Substitutions in an antibody Fv modelled against RNaseH

The target's only tryptophan lies in a helix, in a site that mixes aromatic and aliphatic side chains with charged residues and short loops. The target was RNaseH, possibly a single domain of it, and the binder was an antibody Fv. All structures and binding outcomes were computed from a model of the interface, not measured.

Target sequence: MSKQRTLTMRDRQVLAQRWEAGDGAVNIAVELGFSPAAIYQELKRGSTGELDQNKRLKYDPEKGQAVYQANLRNRGRRPAARK

Starting design: VH: QVQLQQSGAEVKKPGESLKISCEASGYSYTYDFIGWVRQMPGKGLEWMGIILIDYDRIRYSPPFQGQVTITADRSITTAYLEWSSLKASDTAMYYCARNPHHRDEVGSDPWGQGTLVTVSS VL: DIQMTQSPDSLAVSLGERATINCESSQTISFDEYQLKLLAWYQQKPGQPPKLLISWGSTRASGVPDRFSGSGSGTSFTLTISSLQAEDVAVYYCQQFGGTSHTFGQGTRLEIK

Here is the predicted structure of the unmutated complex.
């Protein structure tokens, strides 16, 4: 089944709170019921590019959701800004 | 520096219950988790599950779901592994291990010394 | 669920020679943009608990000799011992941290040739 649980906005808000508090992605993944890989992918989607007080890339849950939705719309196309 | 002290070796009969412990000491960590690992005689390492001690949040590897119970007592920073009814196939060495808090969460360190559980009639 | 397969199952290497142990995951567990790898390596000697060698795919744990190194990306990862010492005889395991279960490889027994 291609459907696995996806992060909701509530999940993203919890992620943001725990990340800002200094929690590790593995710990957050256990709490939210996701894999650590899924959490790191979400952190990447919502990264502001600036460091937070814990010297980690700051995460914005609104951006995370917006980028996720944009990626769904562009599924199957090569990104113009590739890594 | 964190240390993990496990409870002593156990010799049990099939059908008996058992609860073994893993006490973390050396400082207070808000978001550490303790993993349990089984090693049957002459075999490799099997990840059983983890618990976030401060939150009593638990994740099991599917083969162990419903076969054991992982719990914790955060007041003494201790995790437990419990069987309601032991089988001979539960004979193994059981390790606990901590995933480092924050930025070093990949890789378990330290490990407990192990608890040997022998189940025979 | 992410399966980990180690190769070889056993390996014999002469003292001072290079030993190479491979670990393959069924799914990618690396984040290339950050060069982060959700994989660890362990050494286990008889009668002892496992000892962490490598975290994050390539970072040596404290006190681990320089002859141990980790590399790889995507689904393919390697532990290298550049000059085998007698004390390196052990079983070596990889462990992935990308899935909901943090599974180990089956182990690789390393012996002196």
């Amino acid at each position: 089944m291609s459907k696995q649980r996806t992060l909701t906005m509530r999940d993203r808000q919890v992620l943001a709170q725990r990340w800002e508090a200094g929690d590790g992605a593995v710990n957050i993944a256990v709490e939210l019921g996701f894999s650590p890989a899924a959490i790191y992918q979400e952190l990447k989607r919502g990264s502001t590019g600036e460091l937070d007080q814990n010297k980690r890339l700051k995460y914005d849950p609104e951006k995370g959701q917006a980028v996720y939705q944009a990626n769904l719309r562009n599924r199957g196309r090569r990104p113009a800004a590739r890594k | 520096q964190v240390q993990l002290q496990q409870s002593g070796a156990e010799v049990k009969k099939p059908g008996e219950s058992l609860k073994i412990s893993c006490e973390a000491s050396g400082y207070s960590y808000t978001y550490d988790f303790i993993g349990w690992v089984r090693q049957m005689p002459g075999k490799g390492l099997e990840w059983m599950g983890i618990i976030l001690i401060d939150y009593d949040r638990i994740r099991y590897s599917p083969p162990f779901q419903g076969q054991v119970t992982i719990t914790a007592d955060r007041s003494i920073t201790t995790a437990y592994l419990e069987w309601s009814s032991l089988k001979a196939s539960d004979t193994a060495m059981y390790y606990c291990a901590r995933n480092p808090h924050h930025r070093d969460e990949v890789g378990s360190d330290p490990w407990g010394q192990g608890t040997l559980v022998t189940v025979s009639s | 669920d992410i399966q980990m397969t180690q190769s070889p199952d056993s390996l014999a290497v002469s003292l001072g020679e290079r030993a190479t142990i491979n670990c393959e995951s069924s799914q990618t567990i690396s984040f290339d943009e950050y060069q982060l790898k959700l994989l660890a390596w362990y050494q286990q000697k008889p009668g002892q608990p496992p000892k962490l060698l490598i975290s994050w795919g390539s970072t040596r744990a404290s006190g681990v000799p320089d002859r141990f190194s980790g590399s790889g990306s995507g689904t393919s990862f390697t532990l290298t011992i550049s000059s085998l010492q007698a004390e390196d005889v052990a079983v070596y395991y990889c462990q992935q941290f990308g899935g909901t279960s943090h599974t180990f490889g089956q182990g690789t027994r390393l012996e002196i040739k």

HC and LC mark residues of the binder's heavy and light chains, and residues without either label belong to the target. Numbering is sequential along each chain rather than by an antibody scheme. A script chose the substitutions and applied them to the best design so far, initially the starting design, whose position on the target was uncertain.

Step 1. In simulations of the complex, the variant with HC H101L and HC E105Q was predicted to bind less favorably than the starting design. These CDR-H3 substitutions replaced an imidazole with an aliphatic side chain and removed a negative charge. Neither design docked convincingly, so no contact could account for the difference, and the pair was dropped.

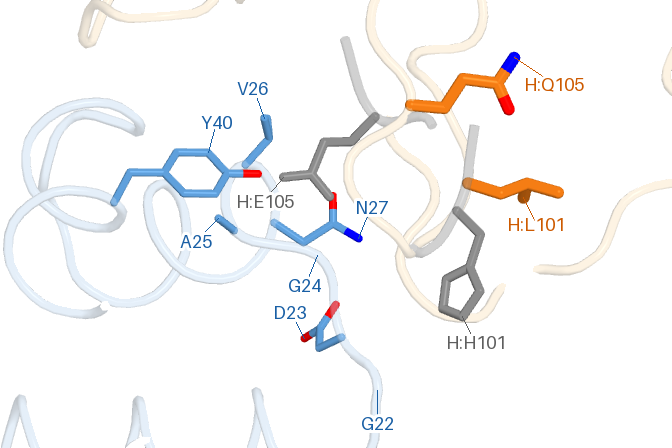
HC H101L and HC E105Q beside target Gly22 to Asn27 and Tyr40, with old side chains in gray, new ones in orange and target residues in blue. In every panel, a dashed line is a polar contact in that particular model; the description keeps to bonds found in a majority of the models.

Step 2. For LC F31E with LC G98S, the predicted change in binding was a decrease. An aromatic ring in CDR-L1 became a carboxylate, and CDR-L3 lost a flexible glycine. The binding mode remained unresolved, and neither substitution was kept.

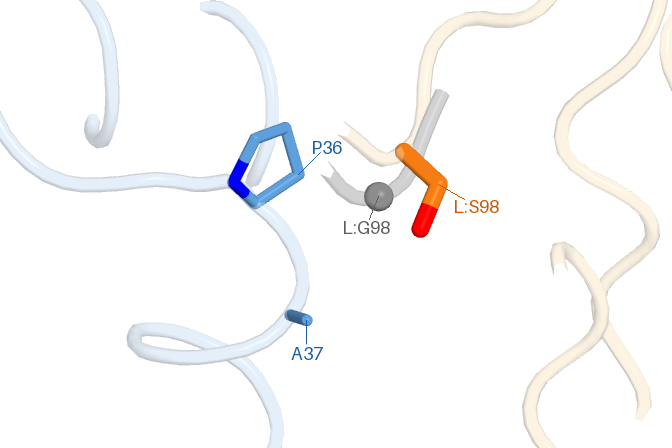
LC G98S with target Pro36 and Ala37.

Step 3. The result for HC Y31G with HC R57F was that predicted binding deteriorated. CDR-H1 lost a whole side chain, while CDR-H2 traded a positive charge for a ring. With no reliable placement to suggest a cause, the pair was discarded.

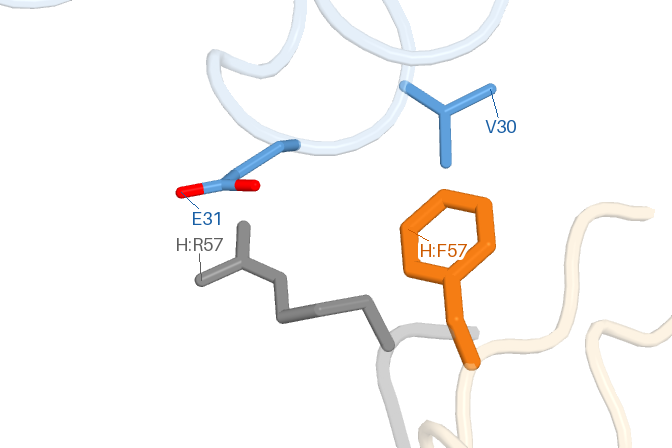
HC R57F with target Val30 and Glu31.

Step 4. The variant carrying HC I50F and LC Y34R was expected to bind less tightly than the starting design. It added bulk to CDR-H2 and a positive charge to CDR-L1. Its contacts were also uncertain, and it was set aside.

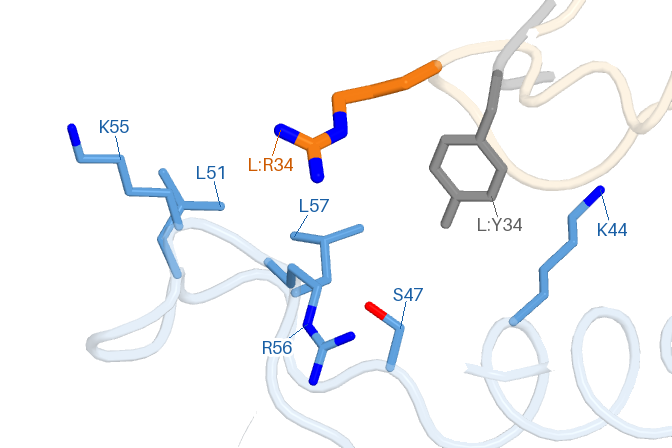
LC Y34R among target residues including Lys44, Arg56 and Leu57.

Step 5. With HC L52M and LC G98K, modelled binding moved downward. Methionine kept the CDR-H2 position hydrophobic, whereas lysine put a long, charged side chain into CDR-L3. The model did not settle on an orientation, and the starting design stood.

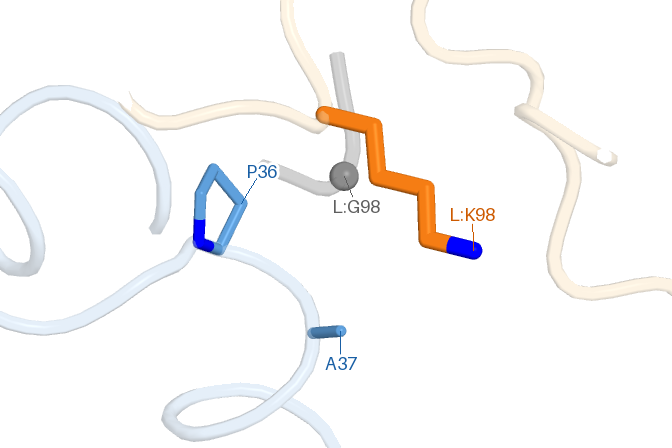
LC G98K with target Pro36 and Ala37.

Step 6. In simulation, the variant with HC Y31N and LC Y34I was predicted to bind about as favorably as the starting design. Two CDR1 tyrosines gave way to smaller residues, one polar and one aliphatic. As both complexes were uncertain, the tie said little about either position, and the pair was not adopted.

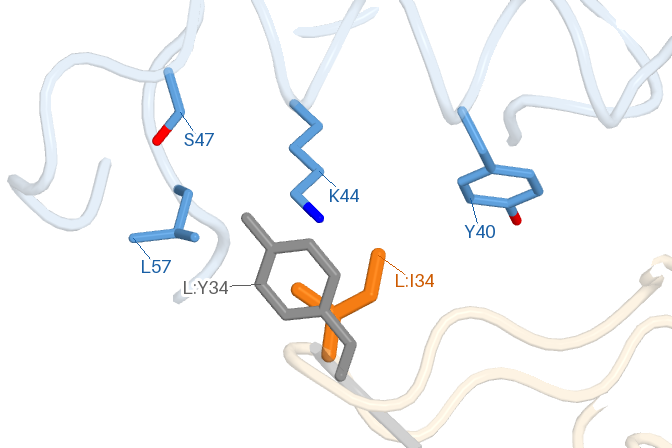
LC Y34I with target Tyr40, Lys44, Ser47 and Leu57.

Step 7. For HC R57K with LC G98K, the computed change in binding was a decrease, again without a dependable docking. HC position 57 kept its charge but lost its guanidinium group. This variant and the one in step 5 shared LC Lys98, although neither isolated its effect. The starting design was retained.

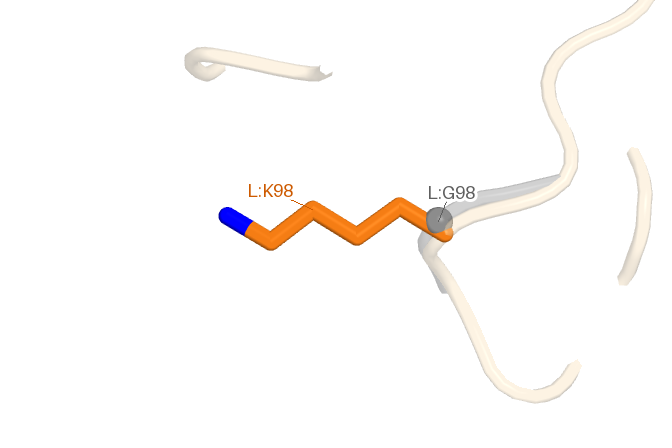
LC G98K, with the old binder laid onto the new pose and no target residue close enough to draw.

Step 8. The outcome for HC Y31R with HC F33V was that predicted binding improved, and the Fv took up a defined position. In CDR-H1, HC Arg31 formed a salt bridge with the loop residue Asp23, while HC Val33 made no consistent contact. Charge pairing may have anchored the loop, but removing the bulky phenylalanine could also have helped. This became the best design so far.

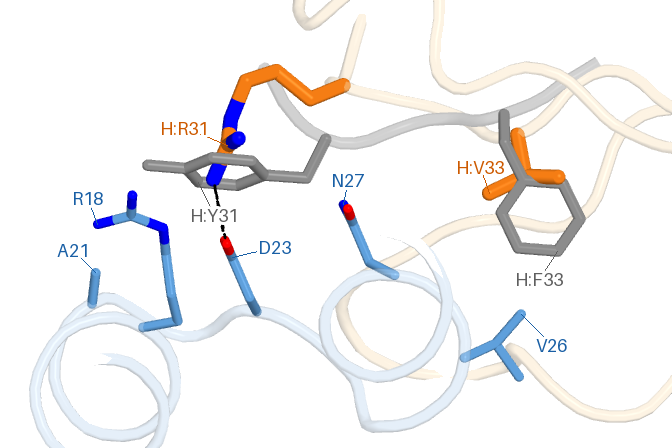
HC Y31R and HC F33V with target Arg18, Ala21, Asp23, Val26 and Asn27.

Step 9. The variant with HC Y29F and HC R31Y was expected to bind less tightly than the best design so far. HC position 29 had no persistent contact in either form. The restored HC Tyr31 lay against Asp23 and hydrogen-bonded to Asn27 through its backbone, but the salt bridge was gone, as was the packing of HC His101 on Asn27. This suggested that Asp23 was better served by an opposite charge than by a ring. HC Arg31 stayed.

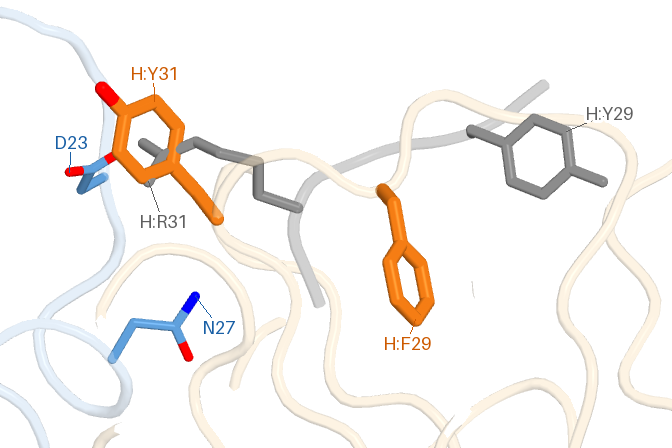
HC R31Y and HC Y29F with target Asp23 and Asn27.

Step 10. With HC R59L and HC E105F, modelled binding moved neither up nor down appreciably. HC position 59 shifted its packing from Gly33 to Val30. HC Glu105 had rested on Gly24, Ala25 and Val26, with hydrogen bonds to Tyr40 and the backbone of Ala25 and Val26, and phenylalanine kept none of this. New contacts may have compensated: HC Arg103 bonded to the Asn54 backbone, LC Tyr34 met Trp19, and LC Leu38 met Pro36. The pair was not kept.

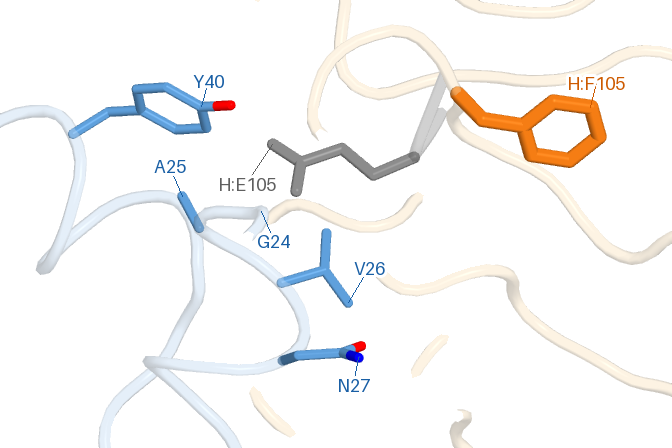
HC E105F with target Gly24 to Asn27 and Tyr40.

Step 11. In the simulated complex, the variant with LC Y34F and LC F97L was predicted to bind more favorably than the best design so far. LC Tyr34 had packed on Leu43, Lys44 and Leu57 and hydrogen-bonded to the backbone of the first two. Phenylalanine gave up those bonds but extended the packing to Trp19 and Tyr40, plausibly because a ring without a hydroxyl suited this largely nonpolar patch. LC Leu97 grazed Val26 as well as Pro36. Elsewhere, HC Arg103 reached Arg56 and LC Leu38 reached Pro36, while HC Glu105 lost Gly24 and Ala25. Both substitutions were carried forward, their contributions unseparated.

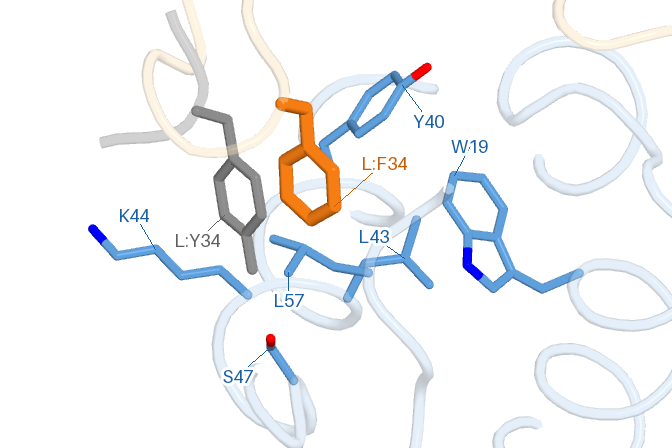
LC Y34F with target Trp19, Tyr40, Leu43, Lys44, Ser47 and Leu57.

Step 12. For LC F34V with LC G99Q, the predicted change in binding was a large decrease. LC Val34 touched only Gln41 and Lys44, while LC position 99 brushed Ser35 and Pro36 as before. LC Phe31 lost Tyr40, LC Glu33 lost its salt bridge with Lys44, and LC Gly98 lost its backbone bond with Ala37. New packing of HC Tyr55 on Arg18 and LC Trp56 on Tyr40 did not make up for this. Valine was probably too short to fill the Trp19 patch, though the glycine replacement may have contributed. The variant was rejected.

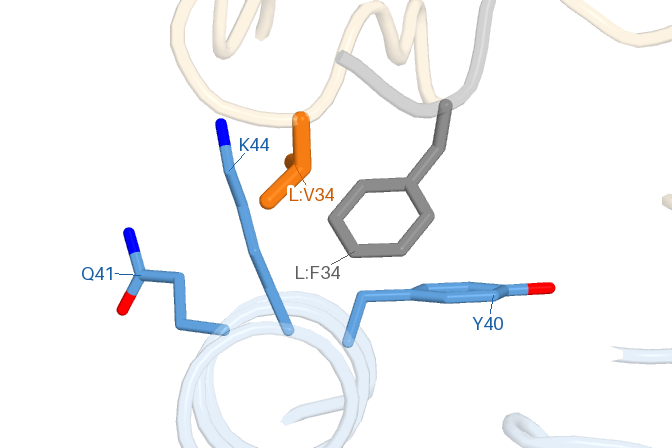
LC F34V with target Tyr40, Gln41 and Lys44, the old binder laid onto the new pose.

Step 13. The finding for HC L52Y with HC N99F was that predicted binding deteriorated sharply. HC Tyr52 kept the leucine's contacts with Val30 and Glu31 and added Asn27. HC position 99 stayed off the target, and HC Arg103 lost Arg56. These modest differences did not explain so large a drop, although two added rings might have crowded the heavy-chain loops. Neither was retained.

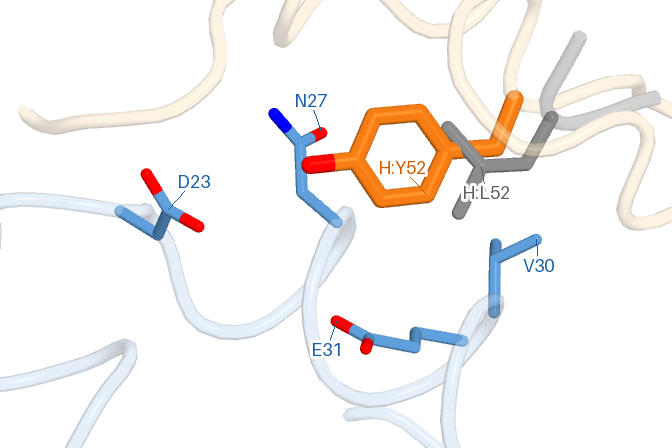
HC L52Y with target Asp23, Asn27, Val30 and Glu31.

Step 14. The variant with HC V33S and LC T100F was expected to bind more tightly than the best design so far. HC Val33, which by now packed on Asn27 and Val30, gave way to a serine that hydrogen-bonded to Asn27. In CDR-L3, LC position 100 exchanged contact with Ser35 for packing on the target's Phe34. HC Leu52 also gained Asn27, and HC Arg103 made a backbone bond with Gly22. Pairing a hydroxyl with an amide, or a ring with a ring, could each have helped. Both substitutions were kept.

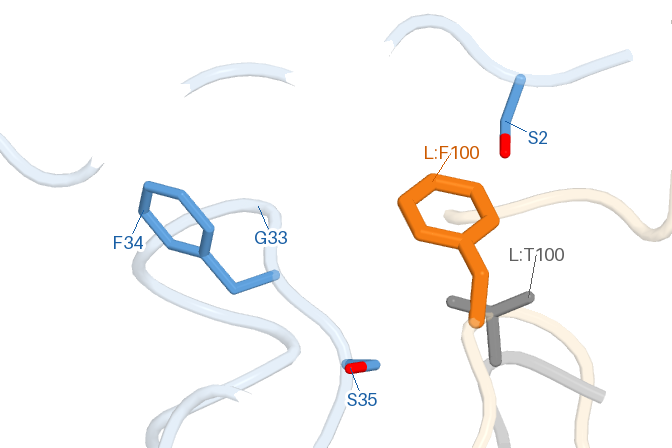
LC T100F with target Ser2, Gly33, Phe34 and Ser35.

Step 15. With HC R59V and LC F100Y, modelled binding stayed about level. HC Arg59 had hydrogen-bonded to the backbone of target Ala29 and Phe34, whereas valine only skimmed Val30. LC Tyr100 still packed on target Phe34 and added Ser35. The arginine's bonds were apparently either dispensable or offset by the tyrosine. The best design so far was unchanged.

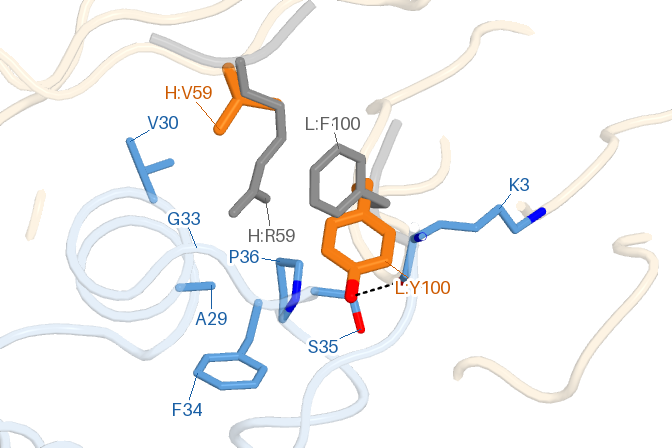
LC F100Y and HC R59V with target residues including Ala29, Val30, Phe34 and Ser35.

Step 16. In simulation, the variant with HC Y55K and LC L36V was predicted to bind more favorably than the best design so far. In CDR-H2, HC Lys55 packed on Glu31 as the tyrosine had, but also came close to the like-charged Arg18. In CDR-L1, LC Val36 preserved the leucine's contact with Tyr40. The contacts offered no clear explanation, since no new salt bridge appeared. Both substitutions were carried forward.

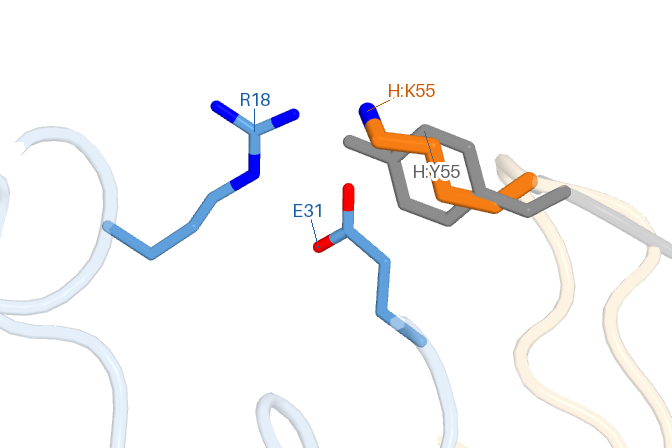
HC Y55K with target Arg18 and Glu31.

Step 17. For HC H101Y with LC G98V, the predicted change in binding was negligible. Both positions kept their backbone-to-backbone hydrogen bonds, HC Tyr101 with Gly24 and LC Val98 with Ala37. The new side chains added packing on Asp23 and Ala37, respectively, while LC Leu38 lost Pro36. Such main-chain bonds can survive a change of side chain, which may explain the tolerance. The pair was not adopted.

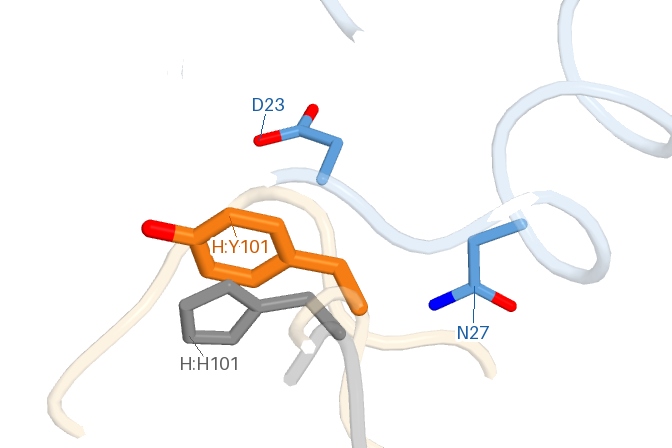
HC H101Y with target Asp23 and Asn27.

Step 18. The result for HC H101Y with HC S108F was that predicted binding held steady. HC Tyr101 again preserved the bond with Gly24, and HC position 108 had no lasting contact as serine or phenylalanine. HC Arg59 lost its bonds to the target backbone at no evident net cost, consistent with step 15. Neither substitution was kept.

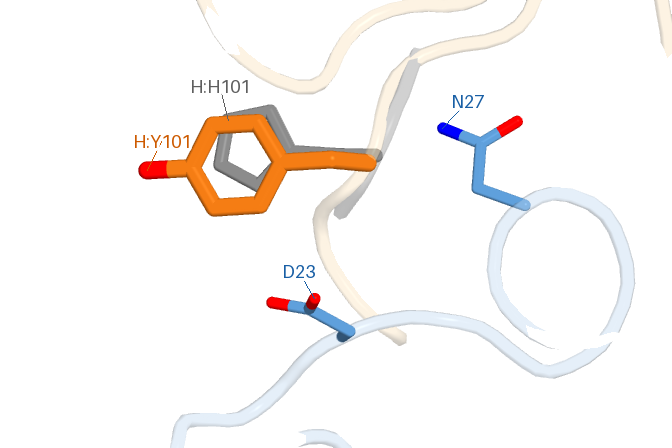
HC H101Y alongside target Asp23 and Asn27.

The best design overall came from step 16. It differed from the start by HC Y31R, HC F33S, HC Y55K, LC Y34F, LC L36V, LC F97L and LC T100F. Its interface was modelled with confidence, and its predicted binding was far better than that of the starting design.

Final design: VH: QVQLQQSGAEVKKPGESLKISCEASGYSYTRDSIGWVRQMPGKGLEWMGIILIDKDRIRYSPPFQGQVTITADRSITTAYLEWSSLKASDTAMYYCARNPHHRDEVGSDPWGQGTLVTVSS VL: DIQMTQSPDSLAVSLGERATINCESSQTISFDEFQVKLLAWYQQKPGQPPKLLISWGSTRASGVPDRFSGSGSGTSFTLTISSLQAEDVAVYYCQQLGGFSHTFGQGTRLEIK

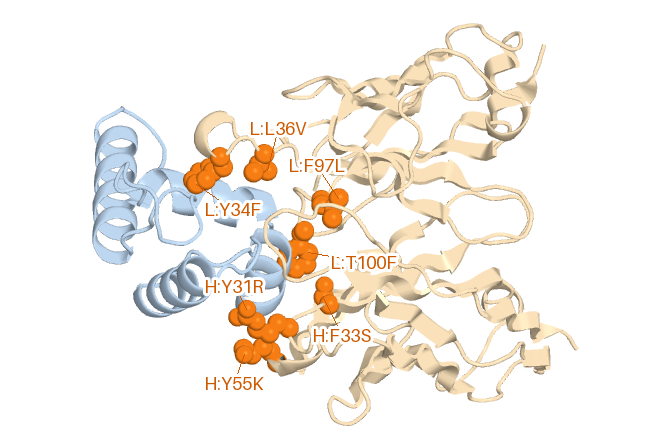
The whole final complex, with the target in pale blue, the binder in pale orange and side chains that differ from the start as orange spheres.

On the light chain, the predictions favored a nonpolar aromatic residue at LC position 34, lying against Trp19, Tyr40, Leu43, Lys44 and Leu57. Hydrophobic neighbors completed this surface, with LC Phe31, LC Val36 and LC Leu38 on Tyr40 and LC Leu97 on Val26. LC Glu33 supplied a negative charge for Lys44, and the backbone of LC Gly98 bonded to Ala37. LC Phe100 arrived in a favorable pair but was not among the final contacts.

On the heavy chain, they favored a positive charge at HC position 31 for Asp23 and a small hydrogen-bonding residue at HC position 33 for Asn27. HC Ile50, HC Leu52, HC Lys55 and HC Arg57 together covered the helical face of Asn27, Val30 and Glu31. HC His101 and HC Arg59 bonded to the target backbone, but both could be replaced with little predicted change.

The predictions most strongly disfavored LC Val34 with LC Gln99, and added aromatic bulk at HC positions 52 and 99. They also weighed against giving up the charge at HC position 31. Because every step changed two residues, these preferences remain inferences from pairs.